Side-chain swaps in a nanobody modelled against a Desulfosarcina winged helix-turn-helix protein

An arginine at the end of a short helix is the most distinctive residue of the site examined here. It belongs to the target, a winged helix-turn-helix domain-containing protein from Desulfosarcina, and the binder is a nanobody (VHH) of 112 residues. Everything said here about binding, structures and outcomes alike, comes from computed predictions and not from measurement.

Target sequence: MQSEPDKKIALKQLRQERRQSIKKATAAMKAQRKTIKAIEASLSNGAATVPEIAVRAGIPTDEALWFIATMKKYGQVVEEGKDGGYYRYTSIHAEAEDKKTGDRP

Starting nanobody: EVQLVESGGGLVQAGGSLRLSCVASGITISSDTMAWYRQPPGNERDWVATITPTTITYADSVKGRFTVSRDNAKNTLYLQMNSLEPEDTATYYCWDNSDAIWGQGTLVTVSS

In silico complex, binder last:
């Protein structure tokens, strides 16, 4: 009667594999959120270029570019003019600079 | 429970010096990317400096006057502030990128 012990072993192995896959996906989502928060912190005082964001957040520039492109796609940052050949980006959650308007209370 | 606690703030005359500490508990910071930010009264948080395992970078406004260091044995990040100016008056915050957390802040007031 080996069919029931063999099924228990196979099921246990499948659960272990699924558990490892979920761990990998969970870890990736946590790392992504942490990088997004670091980028948002770097933008707290206004707009910045991708190289400036990368320096402030302590990540490679190509990674910062990828995150900014993604965050723009999901409405978390917007382009706000250029500084030389680079676009500047601002966080939608930063204090708004859409006052012409600095004369009003 | 992960926690960052800043200390060392206070009242100082222009031209003076202060050393801020950020003590971490619940994590080991020796290889973390960390930063100092400051929030002047009534303004947004402003970036001061970032330390990674391999680099330290500074905002132009503090470069040459401020120095970041870390003491792994004490699990502490430092900000040495020299030649302080009234414009340096702010609450200074420690940020740990690895856990995406802020400290509670320490107030620095620079009088002229």
């Amino acid at each position: 009667m080996q069919s029931e012990p063999d099924k228990k072993i196979a099921l246990k192995q499948l659960r272990q594999e699924r558990r490892q896959s979920i761990k990998k996906a969970t870890a990736a989502m946590k790392a992504q959120r942490k990088t997004i928060k670091a980028i948002e912190a770097s933008l707290s005082n206004g707009a910045a270029t991708v190289p400036e964001i990368a320096v402030r957040a302590g990540i490679p520039t190509d990674e910062a570019l990828w995150f900014i492109a993604t965050m723009k796609k999901y409405g978390q940052v917007v382009e706000e003019g250029k500084d030389g050949g680079y676009y500047r980006y601002t966080s939608i959650h930063a204090e708004a600079e859409d006052k012409k308007t600095g004369d009003r209370p | 429970e992960v926690q960052l606690v800043e200390s060392g703030g206070g009242l100082v005359q222009a031209g003076g010096s202060l050393r801020l500490s950020c003590v971490a508990s619940g994590i080991t910071i020796s290889s973390d990317t960390m930063a100092w930010y400051r929030q002047p009264p009534g303004n947004e948080r402003d970036w001061v400096a970032t330390i990674t395992p391999t680099t330290i970078t500074y905002a132009d406004s503090v470069k040459g006057r401020f120095t970041v260091s870390r003491d792994n044995a004490k699990n502490t990040l430092y900000l040495q502030m020299n030649s302080l100016e009234p414009e340096d008056t702010a609450t200074y915050y420690c940020w740990d990128n690895s856990d995406a957390i802020w400290g509670q802040g320490t107030l620095v007031t620079v009088s002229s």

Residues are numbered sequentially along each chain, without an antibody numbering scheme. The arginine is target R56. In the starting model, nanobody T50 in CDR2 rests against it and hydrogen-bonds to its backbone, while framework W47 covers both V55 and R56. Nearby, CDR2 residues T52 and T57 meet target G58 and V55, respectively.

The nanobody's CDR3 lies along another target helix, which carries K34, K37 and A38. Framework Y37 and W102 meet the same helix at target A41, and framework R45 and D46 hydrogen-bond to S44 and N45 in the loop that follows. Each candidate below is made from the best design so far, called the parent, and is compared with it.

The first candidate carries T50→S, at the CDR2 threonine that contacts target R56 and bonds to its backbone. It is far inferior by the score, and no reliable pose is predicted. Serine keeps the hydroxyl but lacks the methyl group, which suggests that the methyl supplies needed packing or holds the hydroxyl in position.

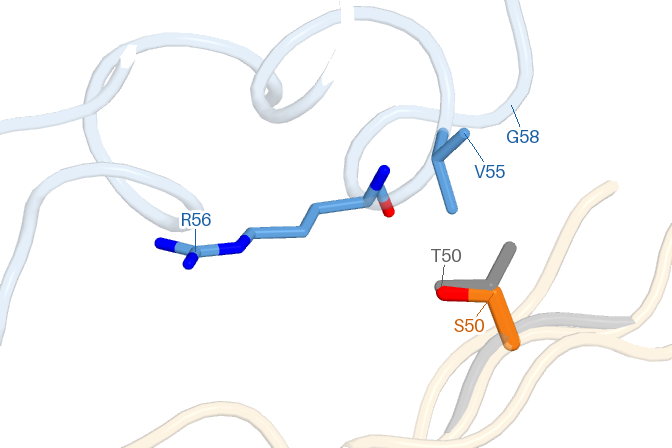
T50→S overlaid on the parent's pose beside target V55, R56 and G58, with the old side chain in gray, the new one in orange and target residues in blue. These views use one predicted model apiece and draw its polar contacts as dashes; the description keeps to bonds found in a majority of the models.

A100→M lengthens a CDR3 alanine that sits against target K34 and K37. By the score, the result is much inferior to the parent. The model cannot place this nanobody with confidence. Alanine lets the loop approach the helix closely, and a methionine may find no room between the two lysines.

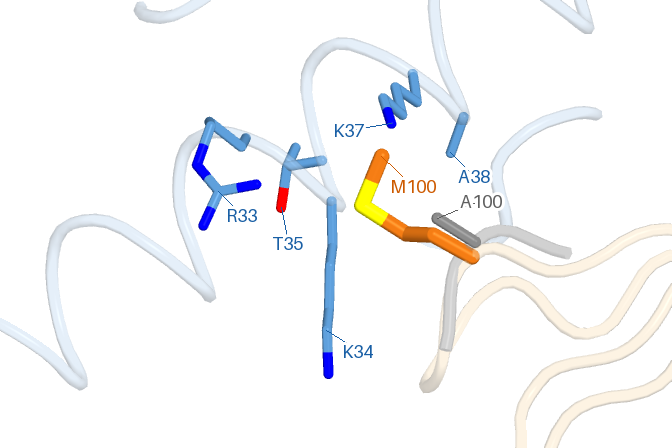
A100→M overlaid on the parent's pose, with target R33, K34, T35, K37 and A38.

T50→H puts an imidazole ring where the threonine meets target R56. This candidate is inferior by a wide margin and has no dependable pose. Histidine can form hydrogen bonds, but its donors lie farther from the main chain, and the ring is probably too bulky for a spot so near the target backbone.

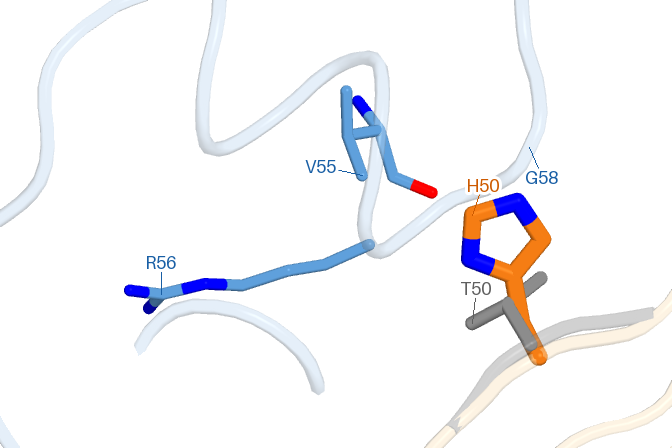
T50→H on the parent's pose, next to target V55, R56 and G58.

With T50→I, the same contact with target R56 passes to a side chain that is branched like threonine but nonpolar. The score marks it as far inferior, and its placement is uncertain. Isoleucine is somewhat larger and cannot supply the hydrogen bond. Together with serine and histidine, it suggests that this position needs both the compact branched shape and the hydroxyl.

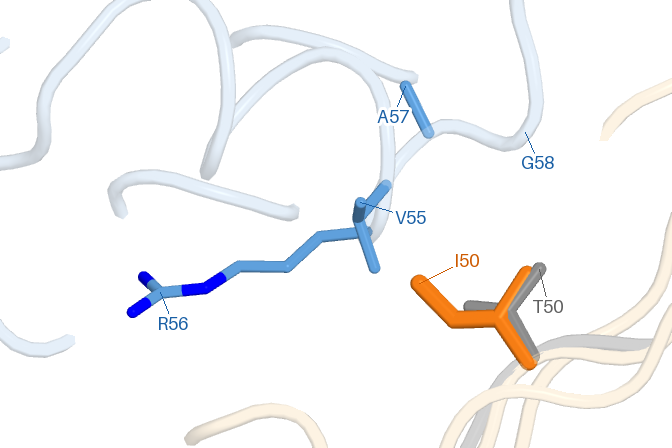
T50→I superimposed on the parent's pose, facing target V55 through G58.

The next candidate combines T57→I in CDR2, where the threonine leans on target V55, with A100→Q, where the alanine meets K34 and K37. The pair is greatly inferior by the score. No credible complex emerges, and the loss cannot be assigned to either swap. Glutamine may crowd position 100 as methionine appears to, so this says little about isoleucine at 57.

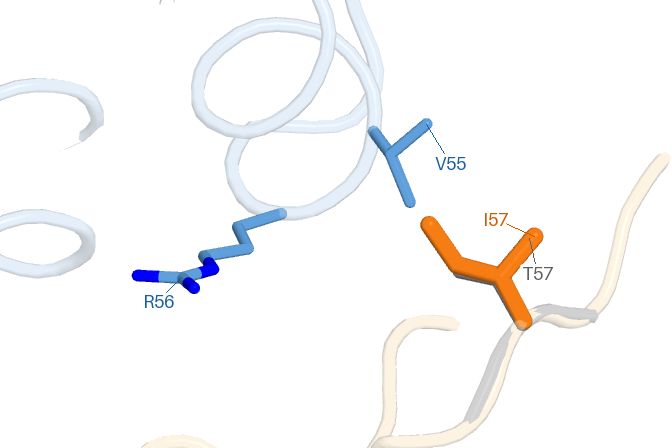
T57→I on the parent's pose, near target V55 and R56.

N97→D adds a negative charge to a CDR3 residue that only grazes target K34, A38 and A57. The candidate proves far inferior, with no trustworthy pose. Such light contacts do not explain so large a loss. One possibility is that the amide is needed as a hydrogen-bond donor, a role aspartate cannot fill.

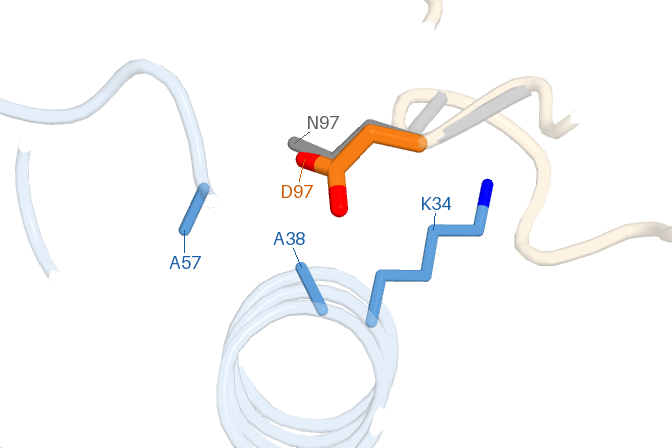
N97→D overlaid on the parent's pose among target K34, A38 and A57.

T52→K replaces the CDR2 threonine lying against target G58. The score puts this candidate well below the parent, and the prediction settles on no firm arrangement. Glycine has no side chain, so the nanobody meets bare backbone here. A long, charged lysine probably fits that surface less well than a short threonine.

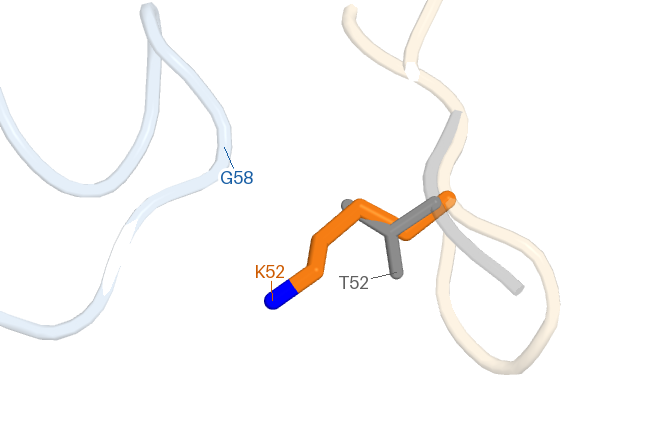
T52→K and target G58.

S98→P alters a CDR3 serine whose backbone hydrogen-bonds to target K34. It is inferior by a large margin, and the nanobody is not confidently positioned. Proline has no backbone NH and restricts the angles the chain can adopt, so it may distort the loop that runs along the target helix.

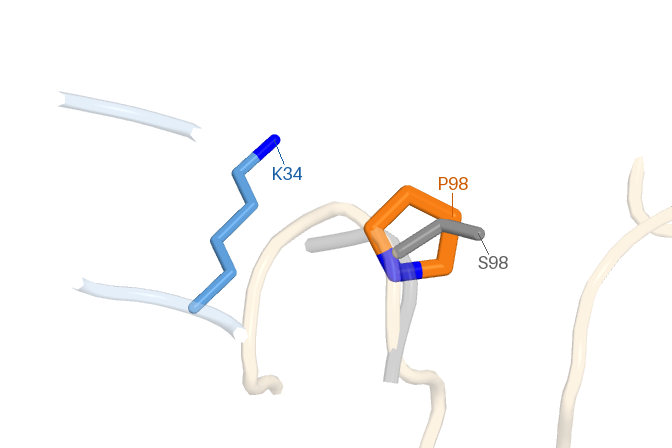
S98→P placed on the parent's pose beside target K34.

T57→M, made alone, offers target V55 a longer hydrophobic partner than the threonine now touching it. By the score it is far inferior. No reliable pose remains to inspect. Methionine is a plausible neighbor for valine in general, but this position may favor a short polar side chain over added nonpolar surface.

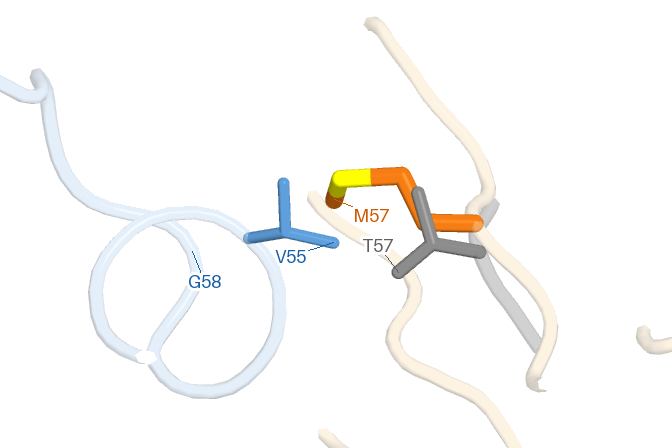
T57→M with target V55 and G58.

T57→R brings a long, positively charged side chain to that same contact with target V55. This candidate is also much inferior, and its pose is unresolved. Length is the feature arginine shares with methionine, although repulsion from the target's nearby R56 could contribute as well.

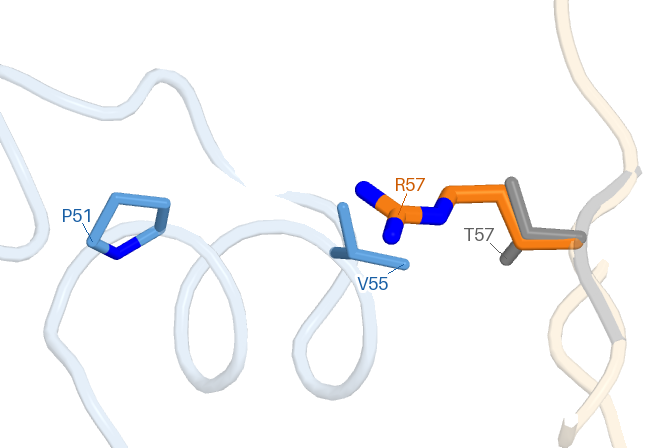
T57→R overlaid on the parent's pose, near target P51 and V55.

D99→E extends by one methylene a CDR3 aspartate that only brushes target K34. The candidate is superior by the score and becomes the parent. The glutamate still makes only slight contact with K34, and the new interactions appear elsewhere. Nanobody T33 reaches target G58, E44 settles against N45, and N97 hydrogen-bonds to the backbone of A57. The benefit therefore seems indirect, perhaps a small adjustment in how the loop and the whole nanobody sit.

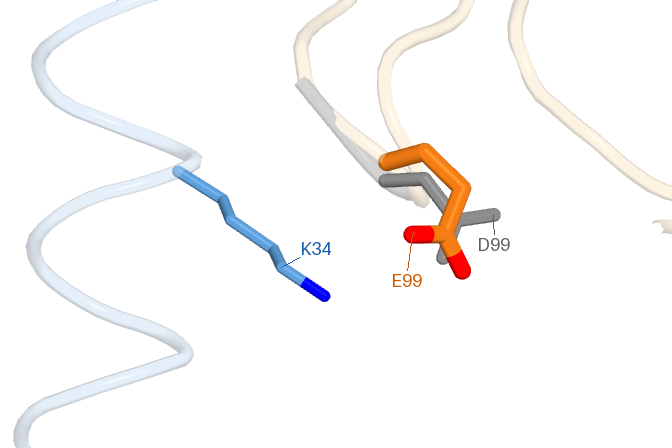
D99→E beside target K34.

On this parent, T57→N exchanges the threonine touching target V55 for a small amide. The score rates it superior, so N57 is carried forward along with E99. Asparagine rests on V55 as threonine does, and the contacts do not account for the gain. The result is consistent with a preference for short, neutral, polar residues here.

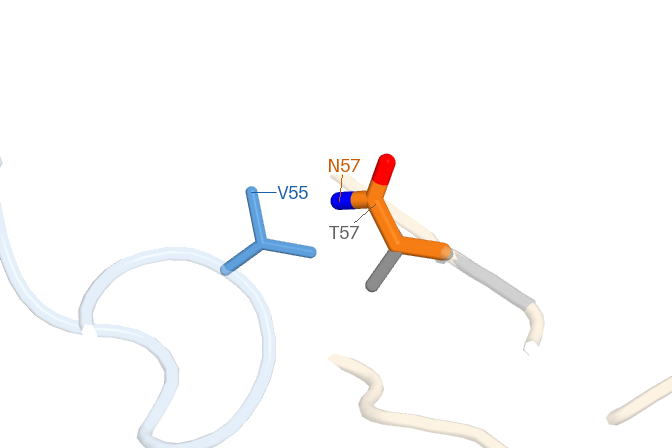
T57→N beside target V55.

E99→K and A100→G are made together in CDR3, where the glutamate skims target K34 and the alanine lies against K34 and K37. This candidate is far inferior by the score. The nanobody adopts a different pose, in which neither new residue keeps a stable contact with the target. A lysine facing a lysine-rich helix may be repelled, and glycine removes a packing methyl while loosening the loop. Either or both could be responsible.

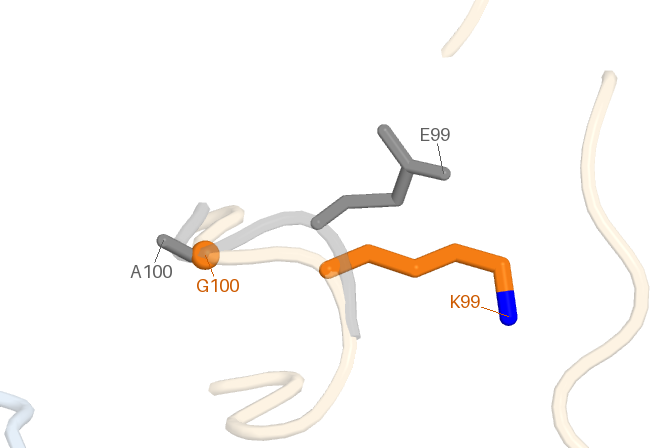
E99→K and A100→G, with the parent overlaid on the candidate's pose and no target residue near enough to draw.

Another pair joins N57→D, at the contact with target V55, to A100→G, at the contact with K34 and K37. The outcome is again greatly inferior, this time without any convincing pose. Glycine at 100 is common to both of these paired candidates, which makes it a suspect. It is not tested alone, however, and a charge next to V55 may also be costly.

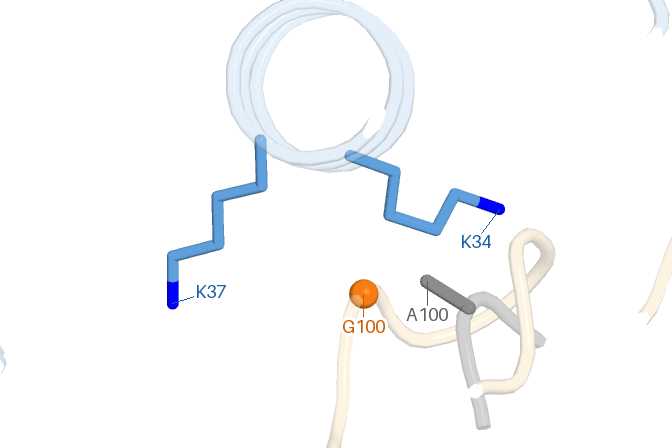
A100→G with target K34 and K37.

A100→L sets a branched hydrophobic side chain where the alanine meets target K34 and K37. The score finds it inferior by a wide margin, and the complex cannot be modelled with confidence. Leucine could in principle pack along the aliphatic stems of the lysines. Its agreement with methionine suggests instead that the space suits little more than a methyl group.

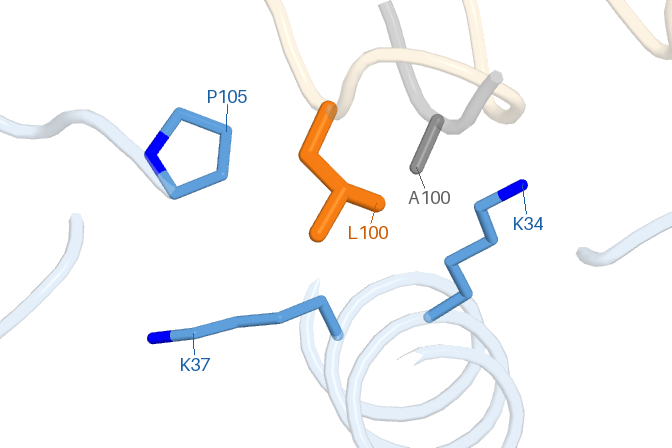
A100→L on the parent's pose, with target K34, K37 and P105.

W95→F and S98→T change two CDR3 residues at once. The tryptophan lies on target K37 and A38, and the serine bonds through its backbone to K34. The combination is superior by the score, and both swaps are kept. The smaller ring of F95 now covers target A38 and A41, while T98 only grazes K34, so the earlier backbone bond appears dispensable.

Other contacts shift as well. Nanobody N97 comes to rest on target A38 and gains a hydrogen bond to the R56 backbone, E99 forms a salt bridge with K34, and T33 loses its contact with G58. CDR3 seems to seat more closely against the helix, though neither swap can be credited separately.

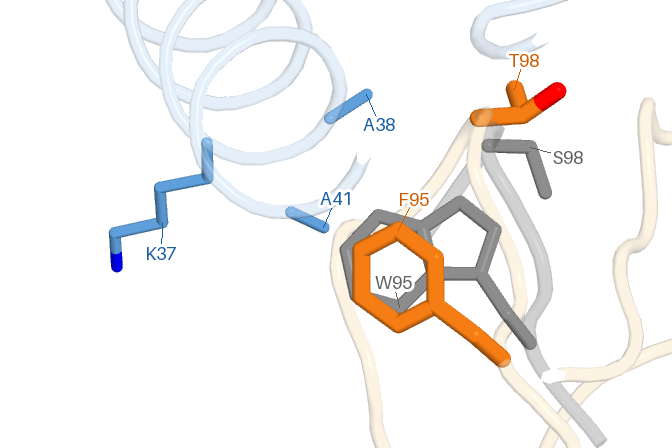
W95→F and S98→T, with target K37, A38 and A41.

This candidate is the best overall, carrying T57→N, W95→F, S98→T and D99→E. It is far superior to the starting nanobody by the score, and its predicted interface is moderately confident. Framework E44, which begins close to the like-charged target E95, now forms a salt bridge with target K99.

Final nanobody: EVQLVESGGGLVQAGGSLRLSCVASGITISSDTMAWYRQPPGNERDWVATITPTTINYADSVKGRFTVSRDNAKNTLYLQMNSLEPEDTATYYCFDNTEAIWGQGTLVTVSS

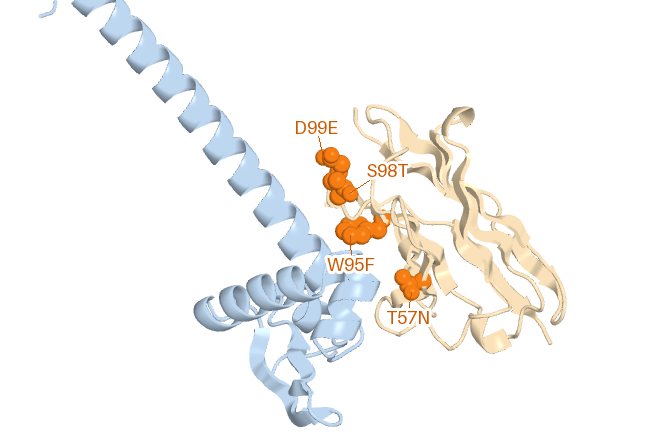
The whole final complex, with the target in pale blue, the nanobody in pale orange and the side chains that differ from the start as orange spheres.

The predictions favor a binder that meets the target's V55 to G58 segment with short, neutral, polar side chains. These are threonine at 50, bonded to the R56 backbone, threonine at 52 against G58, asparagine at 57 against V55, and asparagine at 97, bonded to the backbones of R56 and A57. Along the target helix, they favor alanine at 100 against K34 and K37, glutamate at 99 paired with K34, and phenylalanine at 95 over A38 and A41, accompanied by threonine at 98. Framework Y37, W47 and W102 add aromatic packing and residues 44 to 46 engage the S44 and N45 loop, although none of these is varied.

The predictions disfavor serine, histidine or isoleucine at nanobody position 50, long side chains at 52, 57 and 100, aspartate at 97 and proline at 98. Glycine at 100, lysine at 99 and aspartate or isoleucine at 57 also warrant caution, though each is seen only in a paired swap.